Target, an SCP2 sterol-binding domain-containing protein from Myxococcia: MVKTVQEAFDAMPAAFQPQEARGLTVAYQFEISGEGGGEWYVDVRDGALTVARGRHPKPDVVFRATAENYLGIATGRINNAMAAVTGKIKIEGSMLTAMKLQKIFKR

Starting binder, a nanobody (VHH): EVQLVESGGGLVQPGGSLRLSCAASGYTISDYVNGWYRQAPGKGREFVAAILSGYPPEYADSVKGRFTISRDNSKNTVYLQMNSLRAEDTAVYYCAAIHSSGTFLFYWGQGTQVTVSS

The two are predicted to dock like this:
Amino acid sequence: MVKTVQEAFDAMPAAFQPQEARGLTVAYQFEISGEGGGEWYVDVRDGALTVARGRHPKPDVVFRATAENYLGIATGRINNAMAAVTGKIKIEGSMLTAMKLQKIFKR
Amino acid sequence: EVQLVESGGGLVQPGGSLRLSCAASGYTISDYVNGWYRQAPGKGREFVAAILSGYPPEYADSVKGRFTISRDNSKNTVYLQMNSLRAEDTAVYYCAAIHSSGTFLFYWGQGTQVTVSS
């Protein structure tokens, strides 16, 4: 069970669906505030995945949330659409590109 | 075609009440997050309230305890009951809908003006 933000990112490689990422080159930056937060990025290059702590030099999309809200989203306690509507997750960059994240990782 | 039509806005004195309605067509409101936003002159659009089947309603801190979002599935309509209105509540109020699957595609109504003034 995912209990920390770091554990949520550590779980991403196992959820990755390379076939959904064919032809996709995209970088997602996560700026997670509060205790247990930090910076992570997810870089996808034609089916190859990198998940790392820190800042990507040129992210296509930046997600911002508190650690508590991010964990709620990651565990399914908070509905993704409700999180976006209520501002519990803020999305900077292309919304179409942000939506692709949902396809490339298993629910 | 998804359409959202707001009604119920108007002029009201501080401390008064209004009830906004959002009549939805082209979708079933229970499958969507339905919400209210507002925009004061010269300001950005800000979240007010949202409702999703199976989840508690959500409110902006500035309206908690004063505003109540609700829905009537038989009329495919979402409501915002606004009590204890204040001057800072003056804005155009928009209803919005987004599919609960998280596609991030918002549908917006045309807006209804709420003015709170002595």
């Amino acid at each position: 069970m995912v209990k920390t933000v770091q554990e949520a990112f550590d779980a991403m490689p196992a959820a990755f669906q390379p076939q959904e990422a064919r032809g996709l080159t995209v970088a997602y930056q996560f700026e997670i505030s509060g205790e247990g937060g930090g910076e992570w990025y997810v870089d996808v290059r034609d089916g190859a995945l990198t998940v790392a702590r820190g800042r990507h030099p040129k992210p296509d999309v930046v997600f911002r949330a508190t650690a508590e809200n991010y964990l709620g989203i990651a565990t399914g306690r908070i509905n993704n659409a409700m999180a976006a509507v209520t501002g519990k997750i803020k999305i900077e960059g292309s919304m179409l590109t942000a939506m692709k994240l949902q396809k490339i990782f298993k629910r | 075609e998804v359409q959202l039509v707001e009604s119920g806005g108007g002029l009201v004195q501080p401390g008064g009440s209004l009830r906004l309605s959002c009549a939805a067509s082209g979708y079933t409101i229970s499958d969507y997050v339905n919400g209210w936003y507002r925009q004061a002159p010269g300001k950005g659009r800000e979240f007010v309230a949202a409702i999703l089947s199976g989840y508690p309603p959500e409110y902006a801190d500035s309206v908690k305890g004063r505003f109540t979002i609700s829905r009537d599935n038989s009329k495919n309509t979402v409501y915002l009951q606004m009590n204890s209105l204040r001057a800072e509540d003056t804005a155009v109020y928009y209803c919005a809908a987004i599919h609960s699957s998280g596609t991030f595609l918002f549908y917006w109504g045309q807006g209804t003006q709420v003015t709170v003034s002595s």

The site examined on the target was mostly helical and largely nonpolar. It included Ala81, Met82, Ala84 and Val85 in one helical stretch, Met95, Leu96, Ala98 and Met99 in another, and Ile91 on a strand, along with the polar residues Asn79, Asn80, Thr86, Lys88 and Gln102. Numbering is sequential along each chain and follows no antibody scheme.

All structures and binding outcomes here were predicted by computation, and none was measured. The starting nanobody, which could not be placed on the target with confidence, served as the first baseline. Each variant was built on the baseline, meaning the best design so far, and compared with it.

Tyr55His, in CDR2, against the baseline: predicted binding was about equivalent. The mutation exchanged a phenol for a smaller, more polar imidazole ring. Neither version had a reliable placement on the target, so there were no contacts to compare, and Tyr55 stayed.

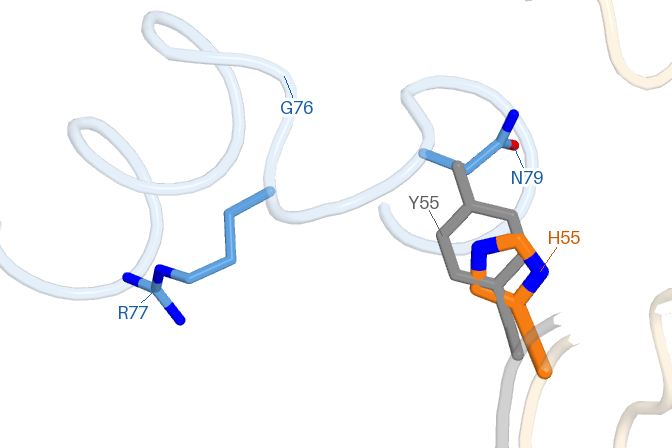
Tyr55His near target Gly76, Arg77 and Asn79, with the old side chain in gray, the new one in orange and target residues in blue. These views use one predicted model apiece and draw its polar contacts as dashes; the text follows the consensus of the predictions, so the two can differ.

With Val33Pro, in CDR1, the predicted interaction was undermined. The binding geometry was uncertain both before and after, so contacts could not explain the decline. Proline removes a backbone NH and restricts the chain, which may have disturbed the base of the loop. Val33 was kept.

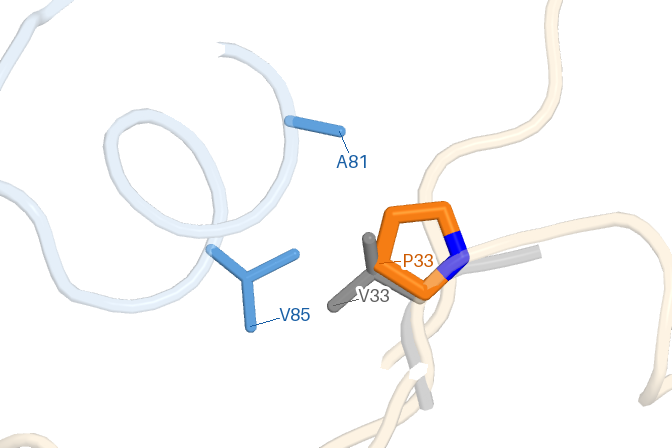
Val33Pro beside target Ala81 and Val85, with the old binder laid onto the new pose.

Following Ser100Ala, Phe104Tyr and Leu105Ile, all in CDR3, the binder was predicted to hold the target more tightly. A well-defined complex appeared for the first time. Binder Ala100 made a backbone hydrogen bond to target Asn79, and binder Tyr104 lay against target Ala84, Ile91, Met95 and Ala98, a nonpolar patch well suited to an aromatic ring. Binder Ile105 had no consistent partner.

The tyrosine looked important, but the mutations came together and none could be credited alone. All three entered the baseline.

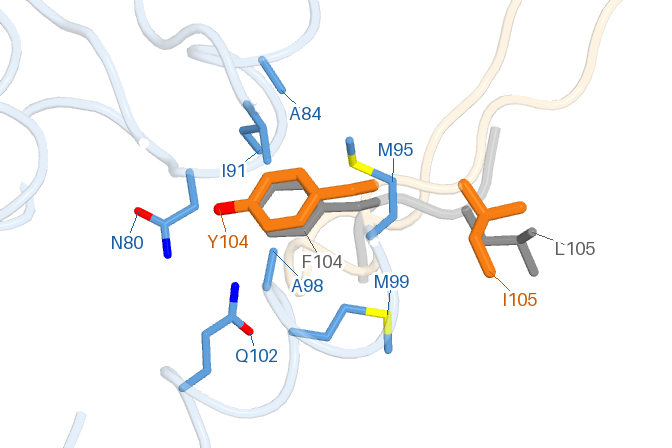
Phe104Tyr and Leu105Ile with target Asn80, Ala84, Ile91, Met95, Ala98, Met99 and Gln102.

In silico, the Thr103Ser variant's affinity was on par with the baseline. This CDR3 residue rested on target Met99 as either threonine or serine, suggesting that the methyl group was dispensable. Elsewhere, binder Ile105 gained contact with target Leu96, while binder Gly102 lost its backbone hydrogen bond to target Gln102. The two changes may have offset each other, and the baseline was left as it was.

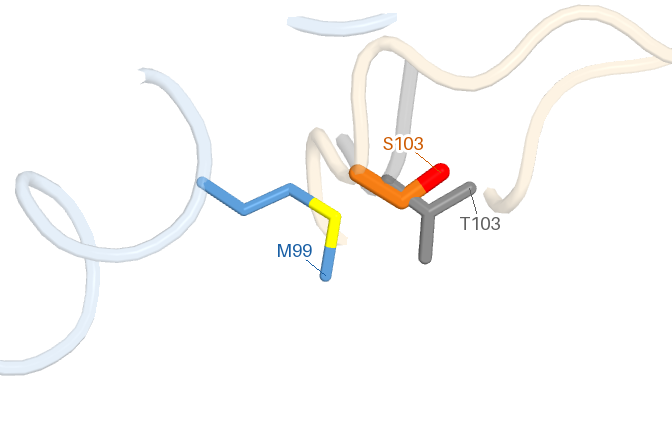
Thr103Ser next to target Met99.

For the variant combining Ile51Leu and Tyr55Phe in CDR2 with Tyr104Arg in CDR3, predicted affinity declined sharply. In the baseline, binder Ile51 had only grazed target Met82, and binder Tyr55 had leaned on target Asn79. The variant had no dependable placement. The likeliest cause was the arginine, which put a flexible, charged side chain where a ring had covered nonpolar surface, although the other mutations could have contributed. All three were dropped.

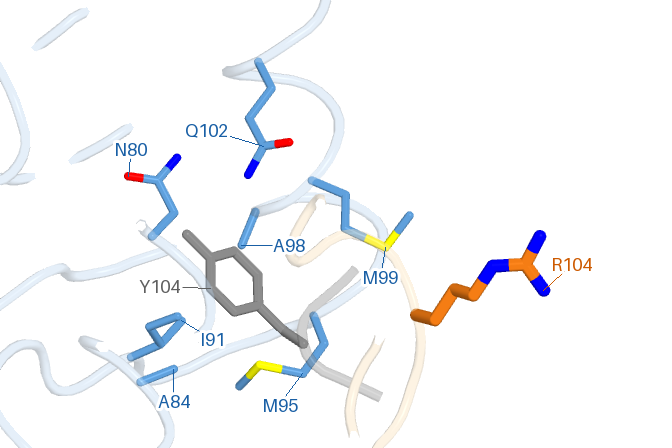
Tyr104Arg laid onto the earlier design's pose, among target residues including Ala84, Ile91, Met95 and Ala98.

Tyr55Leu against the baseline: computed binding was essentially equivalent. The smaller leucine only brushed target Asn79, where the tyrosine had packed. Binder Leu52 also lost its contact with target Met82, while binder Tyr104 gained one with target Asn80. A ring at binder position 55 therefore seemed unnecessary, but with no gain the mutation was not adopted.

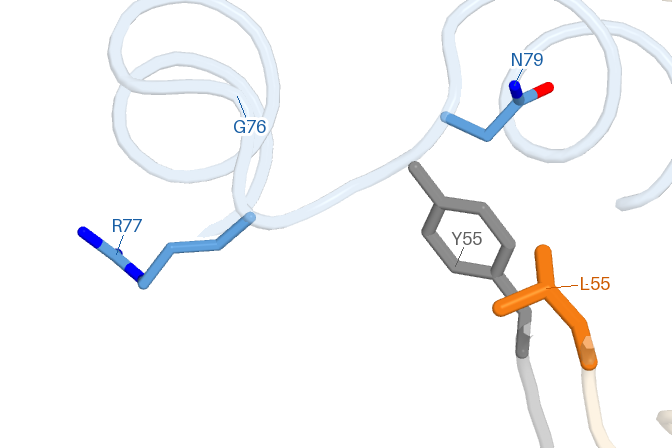
Tyr55Leu near target Gly76, Arg77 and Asn79.

Due to His99Tyr, in CDR3, the modelled interaction was severely undermined. The histidine had made only marginal contact with target Ala81, yet with tyrosine the complex was no longer well defined. So small a contact did not explain so large a loss. The bigger ring may have altered how the loop sat in this particular sequence. The baseline kept His99.

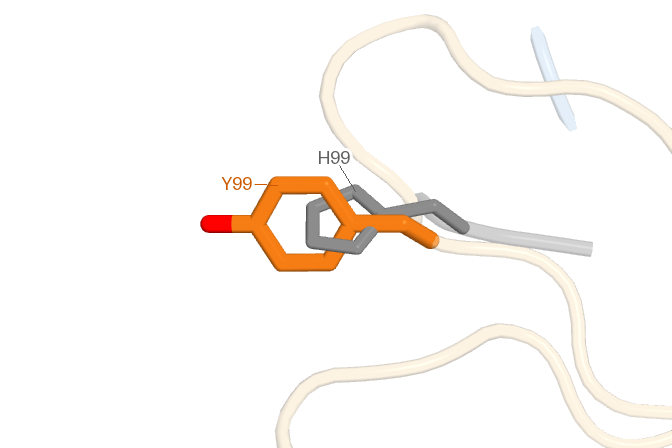
His99Tyr, with no target residue close enough to be drawn.

Following Ala50Tyr and Pro56Ile in CDR2 and Thr103Ala in CDR3, the nanobody was expected to bind far less tightly. Binder Ala50 had sat against target Met82, which binder Pro56 touched lightly, and binder Thr103 had met target Met99. No reliable arrangement remained afterward. A tyrosine could easily have crowded a spot that a methyl group had filled, though losing the rigid proline or the threonine's hydroxyl might also have mattered. The set was discarded.

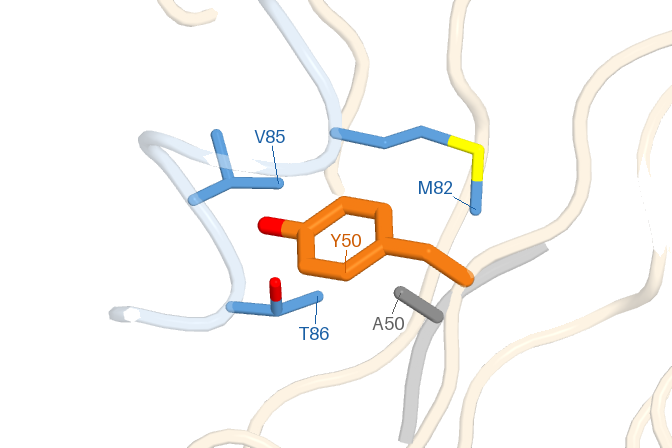
Ala50Tyr with target Met82, Val85 and Thr86.

In silico, the affinity of the Ala50Gly, Thr103Ser and Tyr104Leu variant declined relative to the baseline, and its position on the target became uncertain. Thr103Ser alone had been neutral, which pointed toward the other two mutations. Glycine removed the methyl group that met target Met82. Leucine, though hydrophobic, lacked the broad, flat face that tyrosine had offered to target Ala84, Ile91, Met95 and Ala98. Nothing was carried forward.

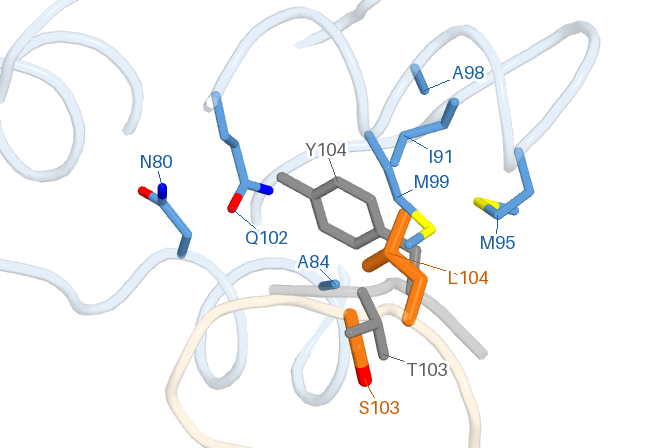
Tyr104Leu and Thr103Ser with target residues including Ala84, Ile91, Met95, Ala98 and Met99.

For the Ala50Thr, Gly102His and Phe106Glu variant, computed affinity declined. Each mutation altered a contacting residue: binder Ala50 had met target Met82, binder Gly102 had hydrogen bonded through its backbone to target Gln102, and binder Phe106, in CDR3, had covered target Val85. The new complex was too uncertain to read. A carboxylate would be a poor partner for valine, and the other two mutations added bulk, but their effects could not be separated. The baseline stood.

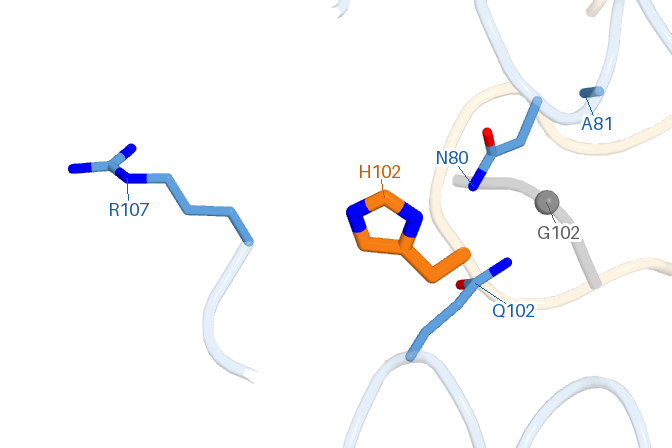
Gly102His laid onto the earlier design's pose, with target Asn80, Ala81, Gln102 and Arg107.

Leu52Phe, in CDR2, against the baseline: predicted binding was far worse. The leucine had contacted both Asn79 and Met82 of the target, and this single change left the nanobody without a clear binding mode. Since both side chains are nonpolar, the problem was probably shape, with a rigid ring failing to fit where a branched chain had. Leu52 was retained.

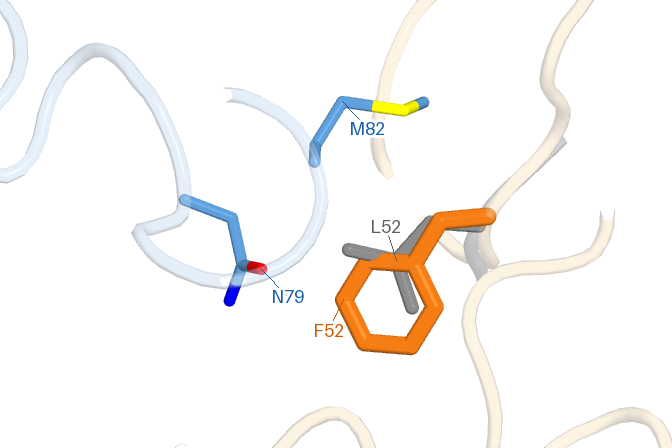
Leu52Phe with target Asn79 and Met82.

Due to Leu52Ile, Ile98Leu and His99Phe together, the predicted interaction was badly weakened. Beforehand, binder Leu52 had met target Asn79 and Met82, binder Ile98 in CDR3 had rested on target Ala81 and Val85, and binder His99 had skimmed target Ala81. Afterward no contacts could be trusted. Two mutations merely moved a branch point, which can matter in close packing. The third introduced a six-membered ring where tyrosine had already fared poorly on this baseline, and might have been enough alone. None was kept.

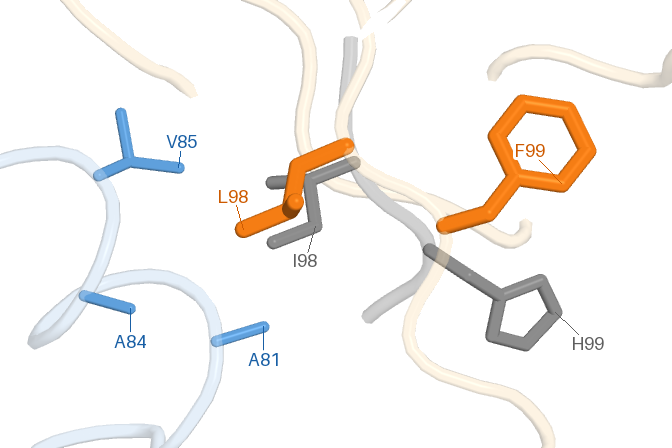
Ile98Leu and His99Phe with target Ala81, Ala84 and Val85.

Following Gly102Pro, the binder was predicted to hold the target much less tightly. The CDR3 glycine had formed a backbone hydrogen bond to target Gln102, whereas the proline variant found no convincing position. Glycine can adopt backbone angles closed to proline, and proline has no amide hydrogen to donate, so either the loop's shape or its hydrogen bonding may have suffered. Gly102 stayed.

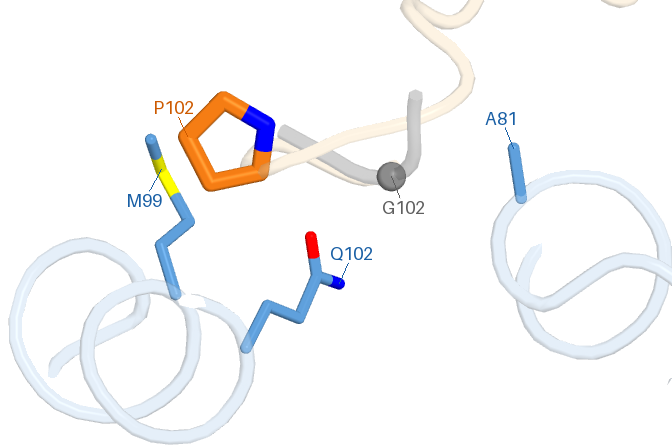
Gly102Pro laid onto the earlier design's pose, with target Ala81, Met99 and Gln102.

In silico, the affinity of the Tyr55Asn, His99Phe and Gly102Tyr variant fell far below the baseline. The original residues had met target Asn79, Ala81 (faintly) and Gln102, respectively, and the variant could not be placed reliably. Binder position 55 had tolerated other substitutions, so the two new rings in CDR3 were the stronger suspects, though neither was isolated. The variant was set aside.

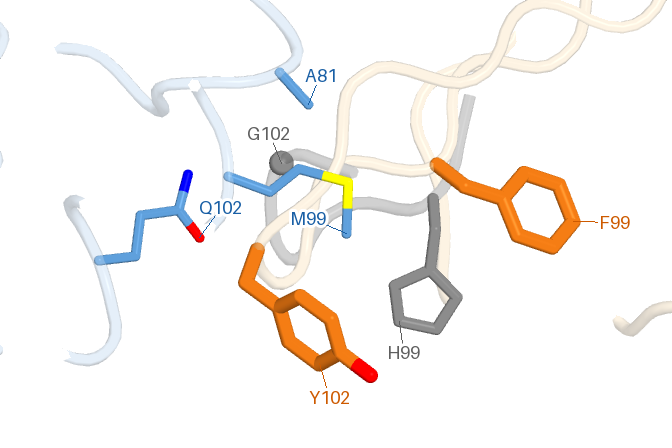
Gly102Tyr and His99Phe laid onto the earlier design's pose, with target Ala81, Met99 and Gln102.

For the Ile98Val variant, predicted affinity improved. Isoleucine had contacted target Ala81 and Val85, while valine, one carbon smaller, kept only the Val85 contact in this model. Binder Tyr104 also gained packing against target Asn80. Trimming the side chain while preserving its beta branch may have let CDR3 settle more comfortably against the helix. Val98 joined the baseline.

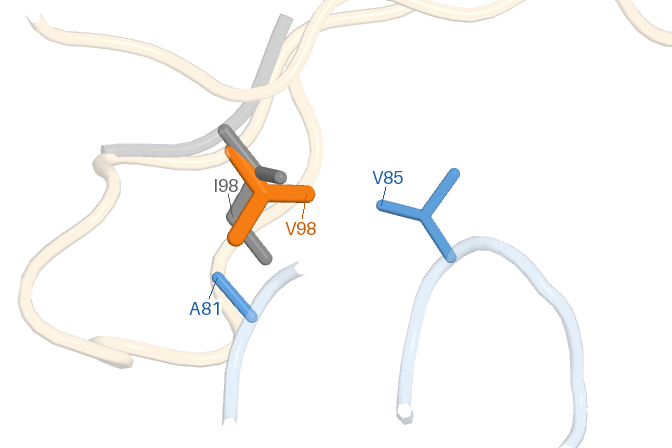
Ile98Val with target Ala81 and Val85.

Asn34His in CDR1, with Tyr55Leu and Thr103Ser, against the new baseline: modelled binding was better. Binder position 34 made no lasting target contact as either residue. Binder Leu55 gave up the tyrosine's contact with target Asn79, and binder Ser103 only skimmed target Ala81 and Met99, whereas threonine had packed against the latter.

The gains appeared further along CDR3, where Tyr104 hydrogen bonded to target Asn80, Ile105 reached target Met95, and Phe106 reached target Ala84. This suggested an indirect adjustment of the loop. Tyr55Leu and Thr103Ser had each been neutral, but on an earlier baseline, so Asn34His could not be given sole credit. All three were carried forward.

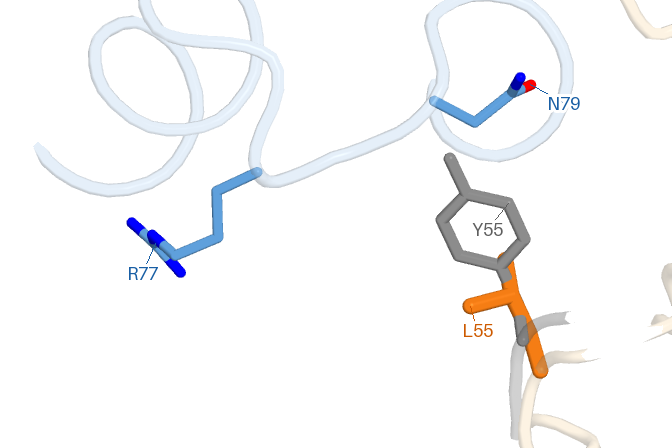
Tyr55Leu near target Arg77 and Asn79.

With His99Tyr, applied to this updated baseline, the predicted interaction was reinforced. Tyrosine, like histidine, made only glancing contact with target Ala81, so the contacts did not account for the gain. The same mutation had been strongly unfavorable before Ile98Val, Asn34His, Tyr55Leu and Thr103Ser were in place. One or more of those may have made room for the ring or allowed it to support the loop. Tyr99 became part of the baseline.

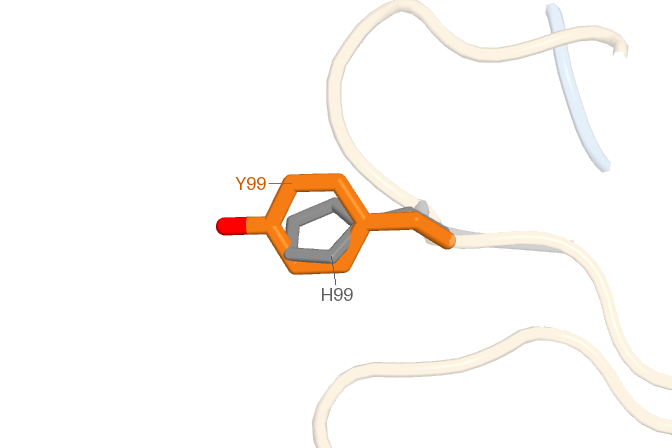
His99Tyr, with no target residue near enough to appear.

Following Gly35Trp in CDR1, with Tyr99Val and Phe106Trp in CDR3, the nanobody was predicted to bind far less tightly. Binder Trp35 pressed on target Val85, which glycine had scarcely reached, and binder Val99 remained marginal at target Ala81. Binder Trp106 kept target Val85 and exchanged target Ala84 for Met95 and Met99, while binder Tyr104 picked up target Lys100.

However, binder Val33 and framework Tyr37 both lost their packing on target Val85, and Tyr37 lost its hydrogen bond to that residue's backbone. The bulky tryptophans plausibly made their new contacts by displacing better ones, though the loss of Tyr99 may also have counted. The mutations were rejected.

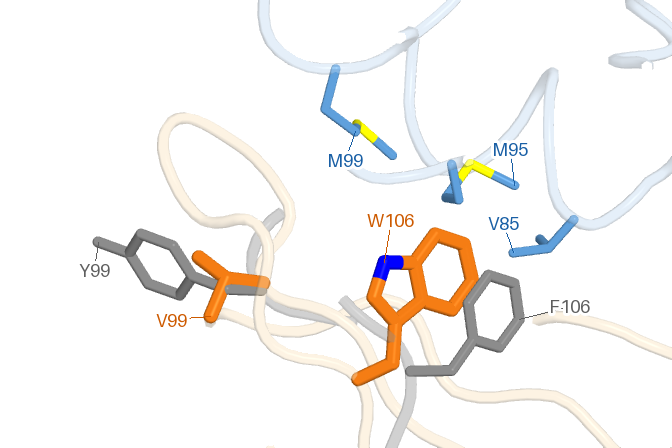
Phe106Trp and Tyr99Val with target Val85, Met95 and Met99, the old binder laid onto the new pose.

The best design overall carried Asn34His, Tyr55Leu, Ile98Val, His99Tyr, Ser100Ala, Thr103Ser, Phe104Tyr and Leu105Ile. It was predicted to bind far better than the starting nanobody, with a confidently modelled interface.

Final sequence: EVQLVESGGGLVQPGGSLRLSCAASGYTISDYVHGWYRQAPGKGREFVAAILSGLPPEYADSVKGRFTISRDNSKNTVYLQMNSLRAEDTAVYYCAAVYASGSYIFYWGQGTQVTVSS

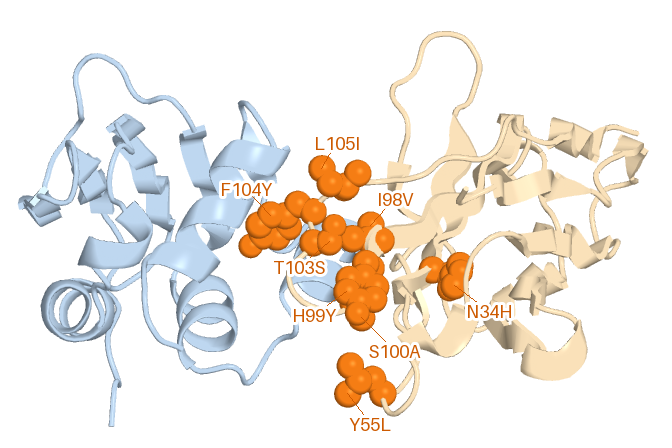
The whole final complex, with the target in pale blue, the binder in pale orange and side chains that differ from the start as orange spheres.

Overall, the predictions favored a binder that covered this target's nonpolar helices with closely fitted side chains and a few hydrogen bonds. In CDR3, that meant tyrosine at 104, packed against target Asn80, Ala84, Ile91, Met95, Ala98 and Met99 and hydrogen bonded to Asn80. Beside it, binder Ile105 covered target Met95 and Met99, and binder Phe106 covered target Ala84 and Val85. A compact, beta-branched valine suited binder position 98, touching both target Ala81 and Val85 in the final model. The binder's small Ala100 and Gly102 supplied backbone hydrogen bonds to target Asn79 and Gln102.

Outside CDR3, the favored design surrounded target Val85 with binder Val33 and the framework aromatics Tyr37 and Phe47, preserving the hydrogen bond from Tyr37 to the target backbone. It kept a small Ala50 against target Met82 and an aliphatic Leu52 against target Asn79. Binder Glu58 lay against target Met82 and Thr86 and formed a salt bridge with target Lys88. Binder positions 37, 47 and 58 were never mutated, so their roles were inferred from the modelled structures, while position 55 proved fairly tolerant.

The predictions disfavored phenylalanine at binder position 52 and proline at 33 or 102. They also disfavored combinations that put charge at 104 or 106, removed the ring at 104, replaced Ala50 or Gly102, or brought tryptophans against target Val85. Additional contacts did not by themselves improve predicted binding, and tyrosine at binder position 99 was favored only after other residues had changed, so a mutation rejected on one baseline can be worth retesting on another.